The target is an HTH cro/C1-type domain-containing protein.

Target sequence: MTTSPSSSAQDARRALGLRLRGLRTGAGLTIRELAAELSGGRHHTRISKIENGHQLPTARDIAEWCRVTGAAGEEPDLLATLSAVDSAYVEHRRESRAGMKRVLGAHTPQRYRATKVFRIYEHNVIPGLFQTADYARAMLEFWVRFLNTPNDIDEAVSIRMERQQIVQRGGRRFVVVLEEQALRTWFGSADVQAGQLGRLLEVMALPQVSLGIIPLMRERGGVGSTGFWIFDDELVALETPSASIQVTQPAEINLYARMFEELKRSALYGREARQLIVSVLDELDR

Starting minibinder: MSKEELYKKAADVIEEILEVAYEAFDNMTYDIKEKLDDLLQKIYDLLVDLGYDEKEVKDLFNQYDFDDPMQIIFLGYKILEEDPELRDTFYS

The two are predicted to dock like this:
Amino acid sequence: MTTSPSSSAQDARRALGLRLRGLRTGAGLTIRELAAELSGGRHHTRISKIENGHQLPTARDIAEWCRVTGAAGEEPDLLATLSAVDSAYVEHRRESRAGMKRVLGAHTPQRYRATKVFRIYEHNVIPGLFQTADYARAMLEFWVRFLNTPNDIDEAVSIRMERQQIVQRGGRRFVVVLEEQALRTWFGSADVQAGQLGRLLEVMALPQVSLGIIPLMRERGGVGSTGFWIFDDELVALETPSASIQVTQPAEINLYARMFEELKRSALYGREARQLIVSVLDELDR
Amino acid sequence: MSKEELYKKAADVIEEILEVAYEAFDNMTYDIKEKLDDLLQKIYDLLVDLGYDEKEVKDLFNQYDFDDPMQIIFLGYKILEEDPELRDTFYS
């Protein structure tokens, strides 16, 4: 229910596709022959998807099918059927929209590929680029349930792990500042969190990664903020429960960069950061 | 077109598929749907040109619902996961 349109809507889409196939085959055309007759002329996979019920036609598609197959009399009924089915899929897309940003993140592959220096501040969560699969799964399971998104958790976890390739490739640099709270906030079980902290110990050994941790119970130099990512000098991204915010004005980006420098000055690095992670691991082991 | 050039072009098409599919969540207009269809056909053709069996590519594509932008995104990443050389090109 949270992941797909109703089964009657899917059945109706499939039935619409079969009717369109019937028009094509009744006219003696192969899929590629029909594709050659359509405007644009190169969409044979689209024709196959539509006829098999894996994609809705547009009103234009129906008009073109009817024109090419000589079935103008069928068009009004086909359009009425399309309208009924399409409403269910519009609603499904609306319901999925908020969940997409949580499942996939707001950052596109183009942004990651274009960025040379990532500056990442997180206050209560481990950044996705450094998550274990189990940690990512636990967090995504909450969002899928809370937002009623499609339950494609295996694929979503796989995408998050795949994006981590950017850490190892392309000569990029990652400057990361975490609050100690992010080490202590559980997603899933204590074992999942312990595995995640073990991953952070591995990550901090990478020459392209600088990891700072702002300790609890210490006077701070900088005021805490919601988490944000700075991509080179071009973009700042933040997440709220209702929106993904992108900041592109240079003066505003500079403000986040200055805040990031304050947060860096509050953080522990090297051996001190490692010792803090190990102390949290020891507490979880109890 | 050399195999290296095919991989570079395929990586660029996958990037664009992912970009446009992200946009489709906000506003699935006719123009966006048509652009996605064109891009999906391009990557299909590039995979066949790279030497993949057309039936296998068709079967892969048929596992995904193209009315759902999230499903299109899953397909884009699945292609990267299944081809190590394409994957290396994409993340270089």

All structures here, and all verdicts on whether a mutation helps binding, are computed rather than measured.

## Trial 1: E19D and M70A

Problem: What happens when the binder takes E19D in helix 1 and M70A in helix 4?

Solution: The modelled interaction gets stronger, and this becomes the current lead. D19 keeps the hydrogen bond to the backbone of target Q110 but lets go of T108. Alanine gives up most of methionine's packing against target M100 and L104. These losses don't explain the gain, though new contacts appear elsewhere, including a hydrogen bond from binder D65 to target Y89.

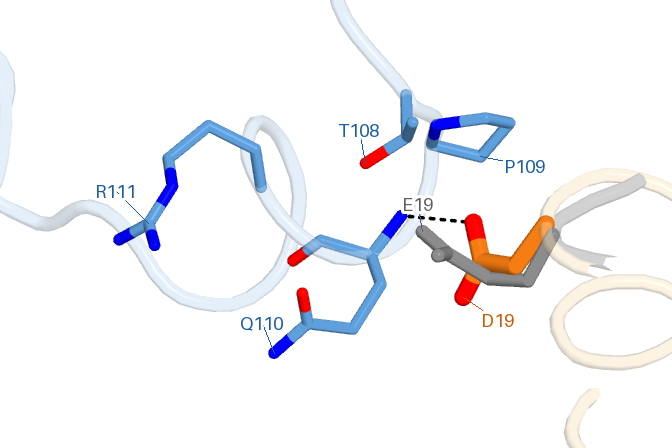
E19D beside target T108, P109 and Q110, with the old side chain gray, the new one orange and target residues blue. The close-ups each come from a single predicted structure, whose polar contacts are dashed; the text counts only contacts that most of the models share.

## Trial 2: E15K, F25L and F61L

Problem: How does the binder fare with E15K and F25L in helix 1, plus F61L in helix 3?

Solution: It is a far poorer predicted binder, with no reliable placement on the target. Binder E15 forms a salt bridge with target R113, which lysine would plausibly repel. Both phenylalanine rings go too, so the blame can't be assigned.

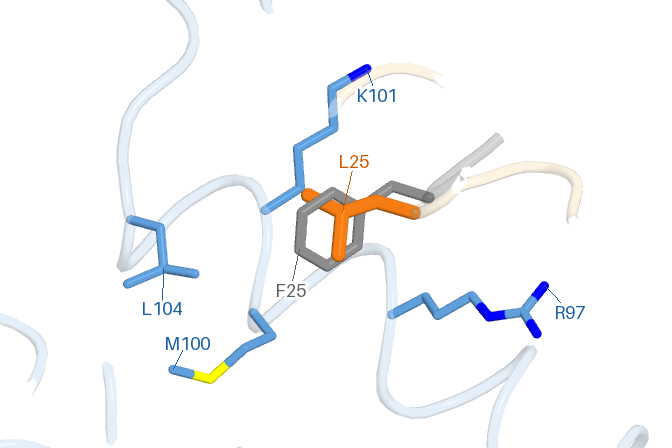
F25L overlaid on the lead's pose, near target R97, M100, K101 and L104.

## Trial 3: Y77S

Problem: What does Y77S do in helix 4?

Solution: It is predicted to weaken binding. The tyrosine lies against target I159, E162 and R163 and hydrogen bonds to R163. Serine reaches only I159, so a hydroxyl without the ring seems too short for this patch.

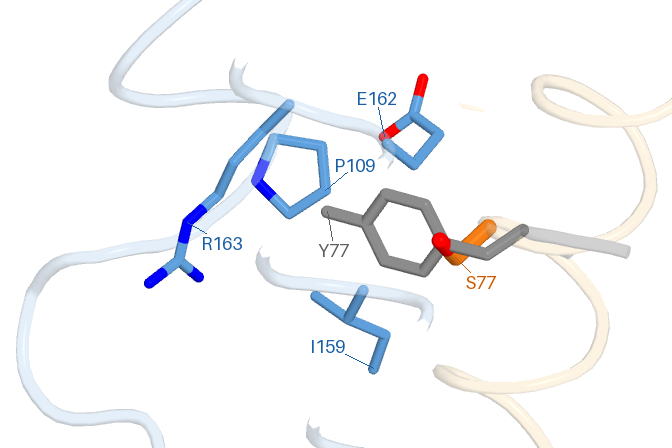
Y77S with target I159, E162 and R163.

## Trial 4: Q41S

Problem: Does Q41S in helix 2 change anything?

Solution: Predicted binding holds steady, and the current lead stays. Glutamine touches target R42 and H43 and hydrogen bonds to H44 and T45, while serine keeps only the H43 contact. That network is apparently worth less than it looks.

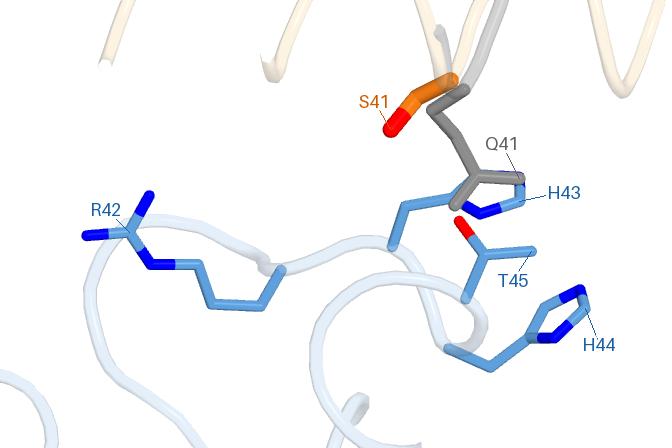
Q41S with target R42, H43, H44 and T45.

## Trial 5: F25L and K58L

Problem: What if F25L is paired with K58L in helix 3?

Solution: The modelled interaction is about the same, and neither is kept. L25 stays against target K101 but loses the ring's packing on M100 and L104. L58 meets target T45 and S48, where lysine has no stable partner. A loss and a gain may be cancelling.

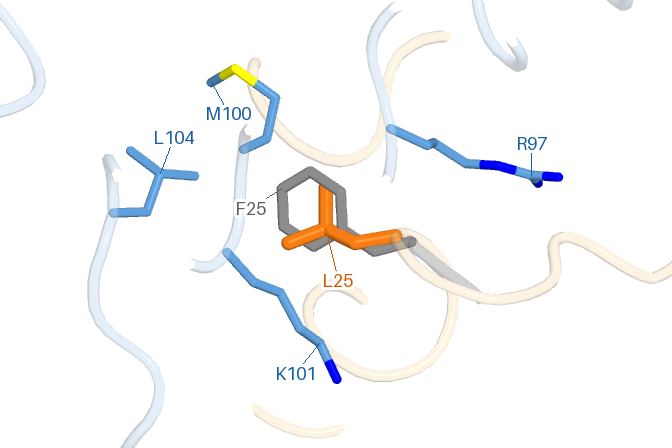
F25L with target R97, M100, K101 and L104.

## Trial 6: M28L

Problem: What comes of M28L, in the loop after helix 1?

Solution: Predicted binding is essentially unchanged, so the mutation is left behind. Methionine only grazes target R97, and leucine makes no lasting contact.

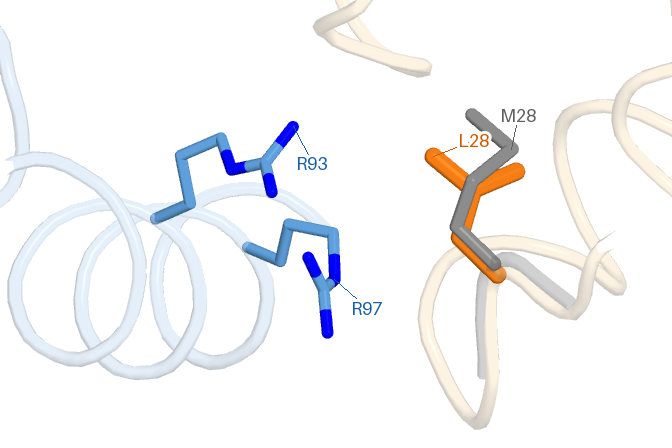
M28L near target R93 and R97.

## Trial 7: D38A

Problem: How does D38A in helix 2 play out?

Solution: The variant is a comparable predicted binder and is not adopted. Alanine loses the hydrogen bond to target H43, which may add little because water competes for such bonds.

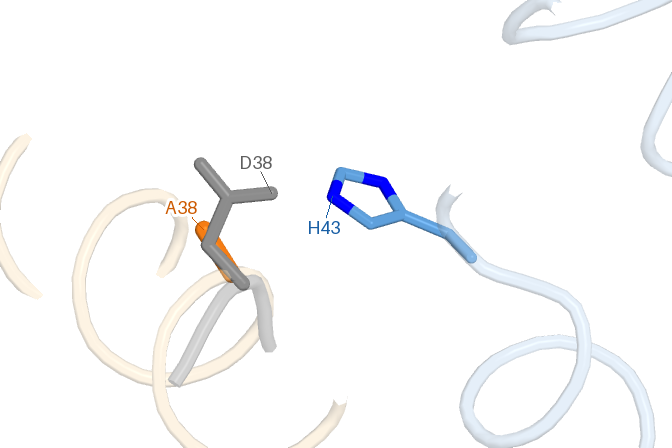
D38A beside target H43.

## Trial 8: Q41S and F66W

Problem: What about Q41S with F66W, in the loop after helix 3?

Solution: The pair leaves predicted binding level, and the current lead stands. S41 again touches only target H43. Tryptophan reproduces phenylalanine's packing on target K49 and Q55 and its backbone hydrogen bond with H54, so the larger ring seems to add nothing.

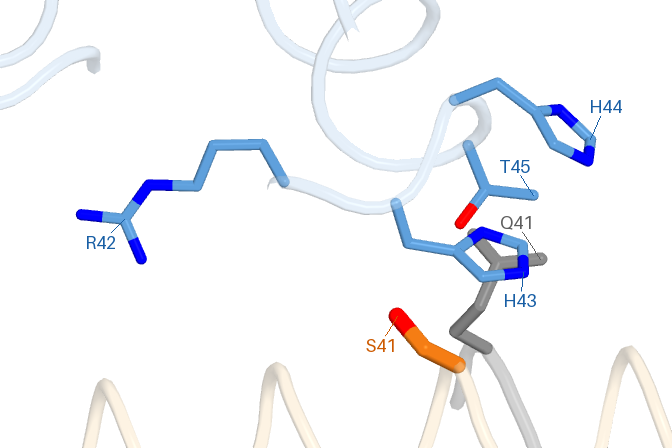
Q41S alongside target R42 through T45.

## Trial 9: D26L, E34K and P69Q

Problem: What follows from D26L, E34K and P69Q, in helices 1, 2 and 4?

Solution: The modelled interaction gets much weaker, and the binder's position becomes uncertain. Leucine cannot keep D26's salt bridge to target K101, and E34K puts a positive charge near target R60. Either could hurt, as could replacing the proline that brushes target R97.

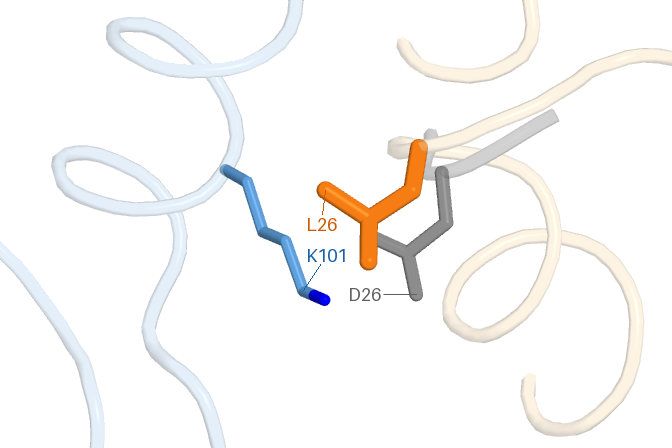
D26L overlaid on the lead's pose, beside target K101.

## Trial 10: Y22N, D45E and L80H

Problem: How do Y22N, D45E and L80H, also in helices 1, 2 and 4, affect the design?

Solution: They are predicted to weaken binding greatly, leaving no trustworthy complex. Binder Y22 rests on target T108 and P109 and hydrogen bonds to R163 and the L104 backbone. Binder D45 and L80 hardly reach the target, making Y22N the likeliest cause, though an unproven one.

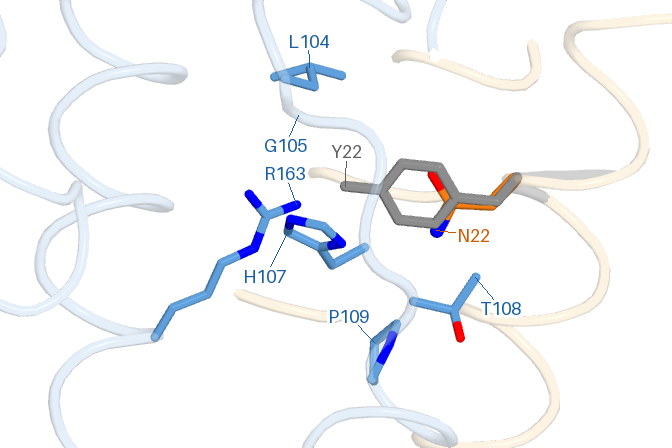
Y22N overlaid on the lead's pose, among target L104, T108, P109 and R163.

## Trial 11: D19E

Problem: What happens when D19E restores the original glutamate?

Solution: Predicted binding barely moves, and D19 stays. Glutamate regains target T108, and both acids hydrogen bond to the Q110 backbone. This variant differs from the start only by M70A, which points to that mutation as the source of trial 1's gain.

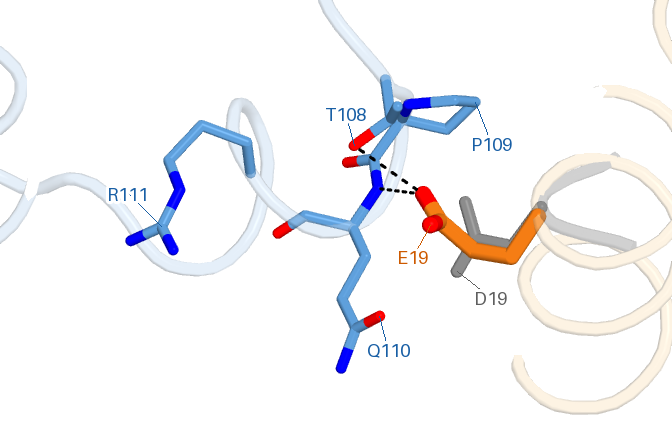
D19E with target T108, P109 and Q110.

## Trial 12: L40S, Q41S and F61Y

Problem: What do L40S and Q41S in helix 2 do together with F61Y in helix 3?

Solution: They make a better predicted binder, which becomes the current lead. Unlike leucine, S40 hydrogen bonds to target K49, while position 61 loses its backbone bond to that lysine. S41 bonds to target T45, and binder E34 gains salt bridges to target R42 and R46. Polar partners plausibly suit this basic patch. Q41S alone is neutral, but no single mutation can be credited.

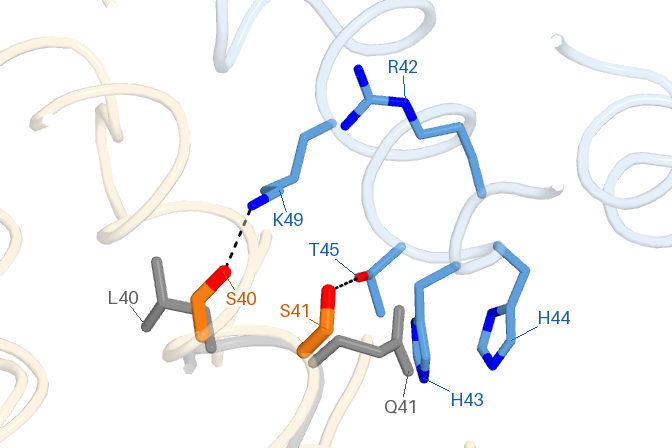
Q41S and L40S with target H43, T45 and K49.

## Trial 13: L18V and R87I

Problem: Do L18V in helix 1 and R87I in helix 5 matter?

Solution: The modelled interaction stays similar, and neither carries forward. Valine still sits against target P109. Isoleucine loses the salt bridge to target E162 but also removes a positive charge beside R169, possibly an even trade.

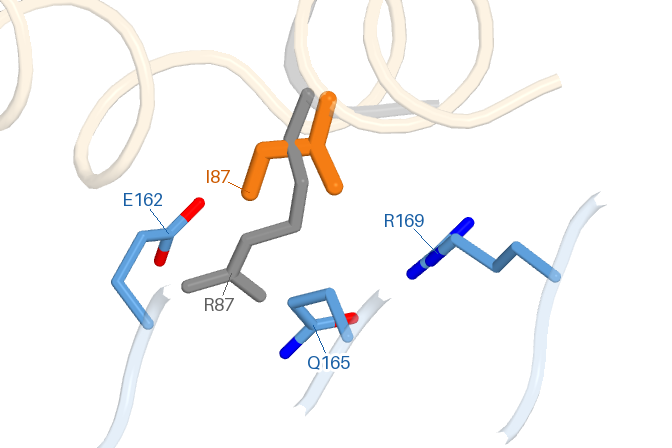
R87I with target E162, Q165 and R169.

## Trial 14: A11E, K58R and I73R

Problem: What results from A11E, K58R and I73R, in helices 1, 3 and 4?

Solution: Predicted binding falls sharply, and no convincing arrangement emerges. The original residues touch the target lightly at most, so lost contacts explain little. One possibility is that R73 forces a bulky charge next to the target's hydrophobic L104 and I159.

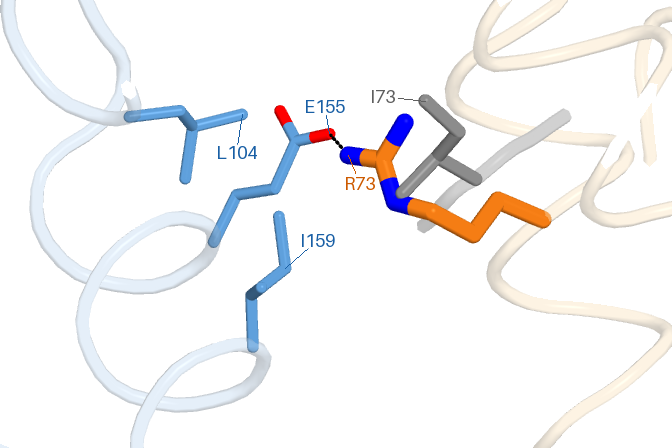
I73R near target L104, E155 and I159.

## Trial 15: D26E and D67W

Problem: How does the binder respond to D26E in helix 1 and D67W in the loop before helix 4?

Solution: The modelled interaction gets far weaker. D67 forms a salt bridge with target R13, nestles against Q55 and L56, and hydrogen bonds to the L56 backbone. Tryptophan abandons these for target Y89, while E26 switches its salt bridge from target K101 to R97. Helix 1 also loses contacts. D67W looks the more disruptive, but it isn't tested alone.

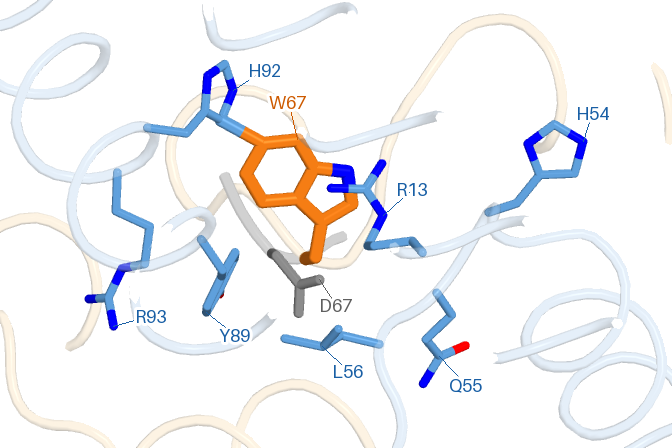
D67W with target R13, Q55, L56 and Y89.

## Trial 16: E15S, D45S and S92K

Problem: What is the effect of E15S in helix 1, D45S in helix 2 and S92K at the C-terminus?

Solution: The result is a much poorer predicted binder that cannot be placed with confidence. The serines replace E15's salt bridge partner role at target R113 and D45's carboxylate at target H43 with short, neutral groups, while the lysine sits near target R172. The shift toward positive charge probably suits this surface badly.

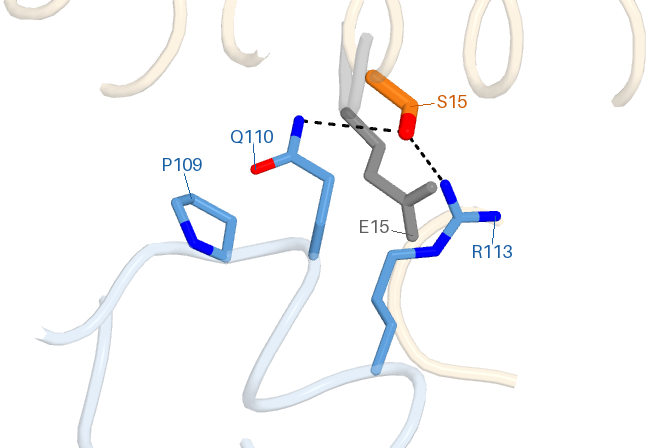
E15S with target P109, Q110 and R113.

## Trial 17: K58L

Problem: What does K58L in helix 3 do by itself?

Solution: It is predicted to strengthen binding greatly and becomes the current lead. Lysine has no stable partner and leucine only skims target T45 and S48, too little to explain the effect. Removing a positive charge near a basic patch may help, and binder Y30, Y44 and F66 gain contacts with target T58, H44 and Q55, respectively. In trial 5, F25L or the different background may have masked the benefit.

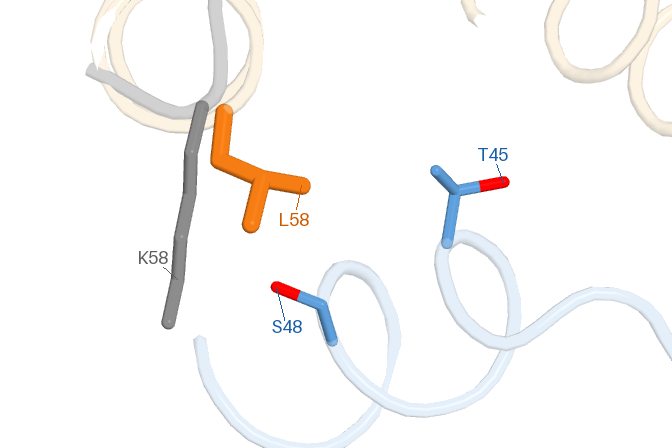
K58L near target T45 and S48.

## The best design

The best design carries E19D, L40S, Q41S, K58L, F61Y and M70A. It is a far better predicted binder than the start, with a confidently modelled interface.

Its sequence: MSKEELYKKAADVIEEILDVAYEAFDNMTYDIKEKLDDLSSKIYDLLVDLGYDEKEVLDLYNQYDFDDPAQIIFLGYKILEEDPELRDTFYS

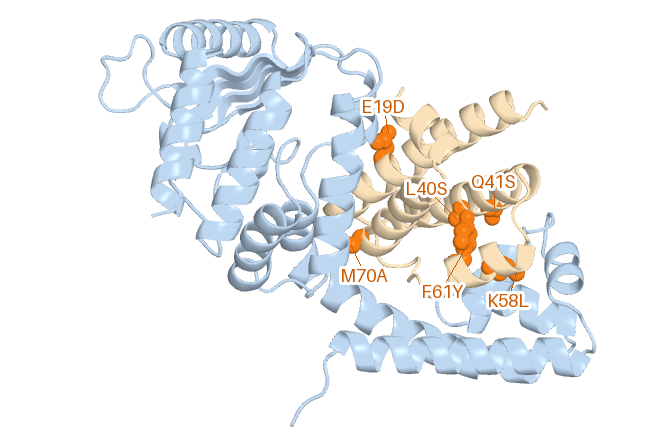
The whole complex, with the target pale blue, the binder pale orange and side chains that differ from the start as orange spheres.

## What this target wants

The predictions favor acidic binder residues facing the target's arginines and lysines: E15 at R113, D26 at K101, E34 and D37 around R46, and D67 at R13. They also favor aromatic binder residues, with Y77 across target I159, E162 and R163, Y22 between target P109 and R163, and phenylalanine or tryptophan at 66. Of these positions, only 77 is tested alone.

Elsewhere on the binder, they favor leucine over lysine at 58, probably alanine at 70, and serines at 40 and 41 together with Y61. Positions 19, 28 and 38 tolerate the swaps tried. The predictions argue against shrinking Y22 or Y77, putting bulk at 67, or adding positive charge: every combination that makes the binder more positive by introducing lysine or arginine fares much worse.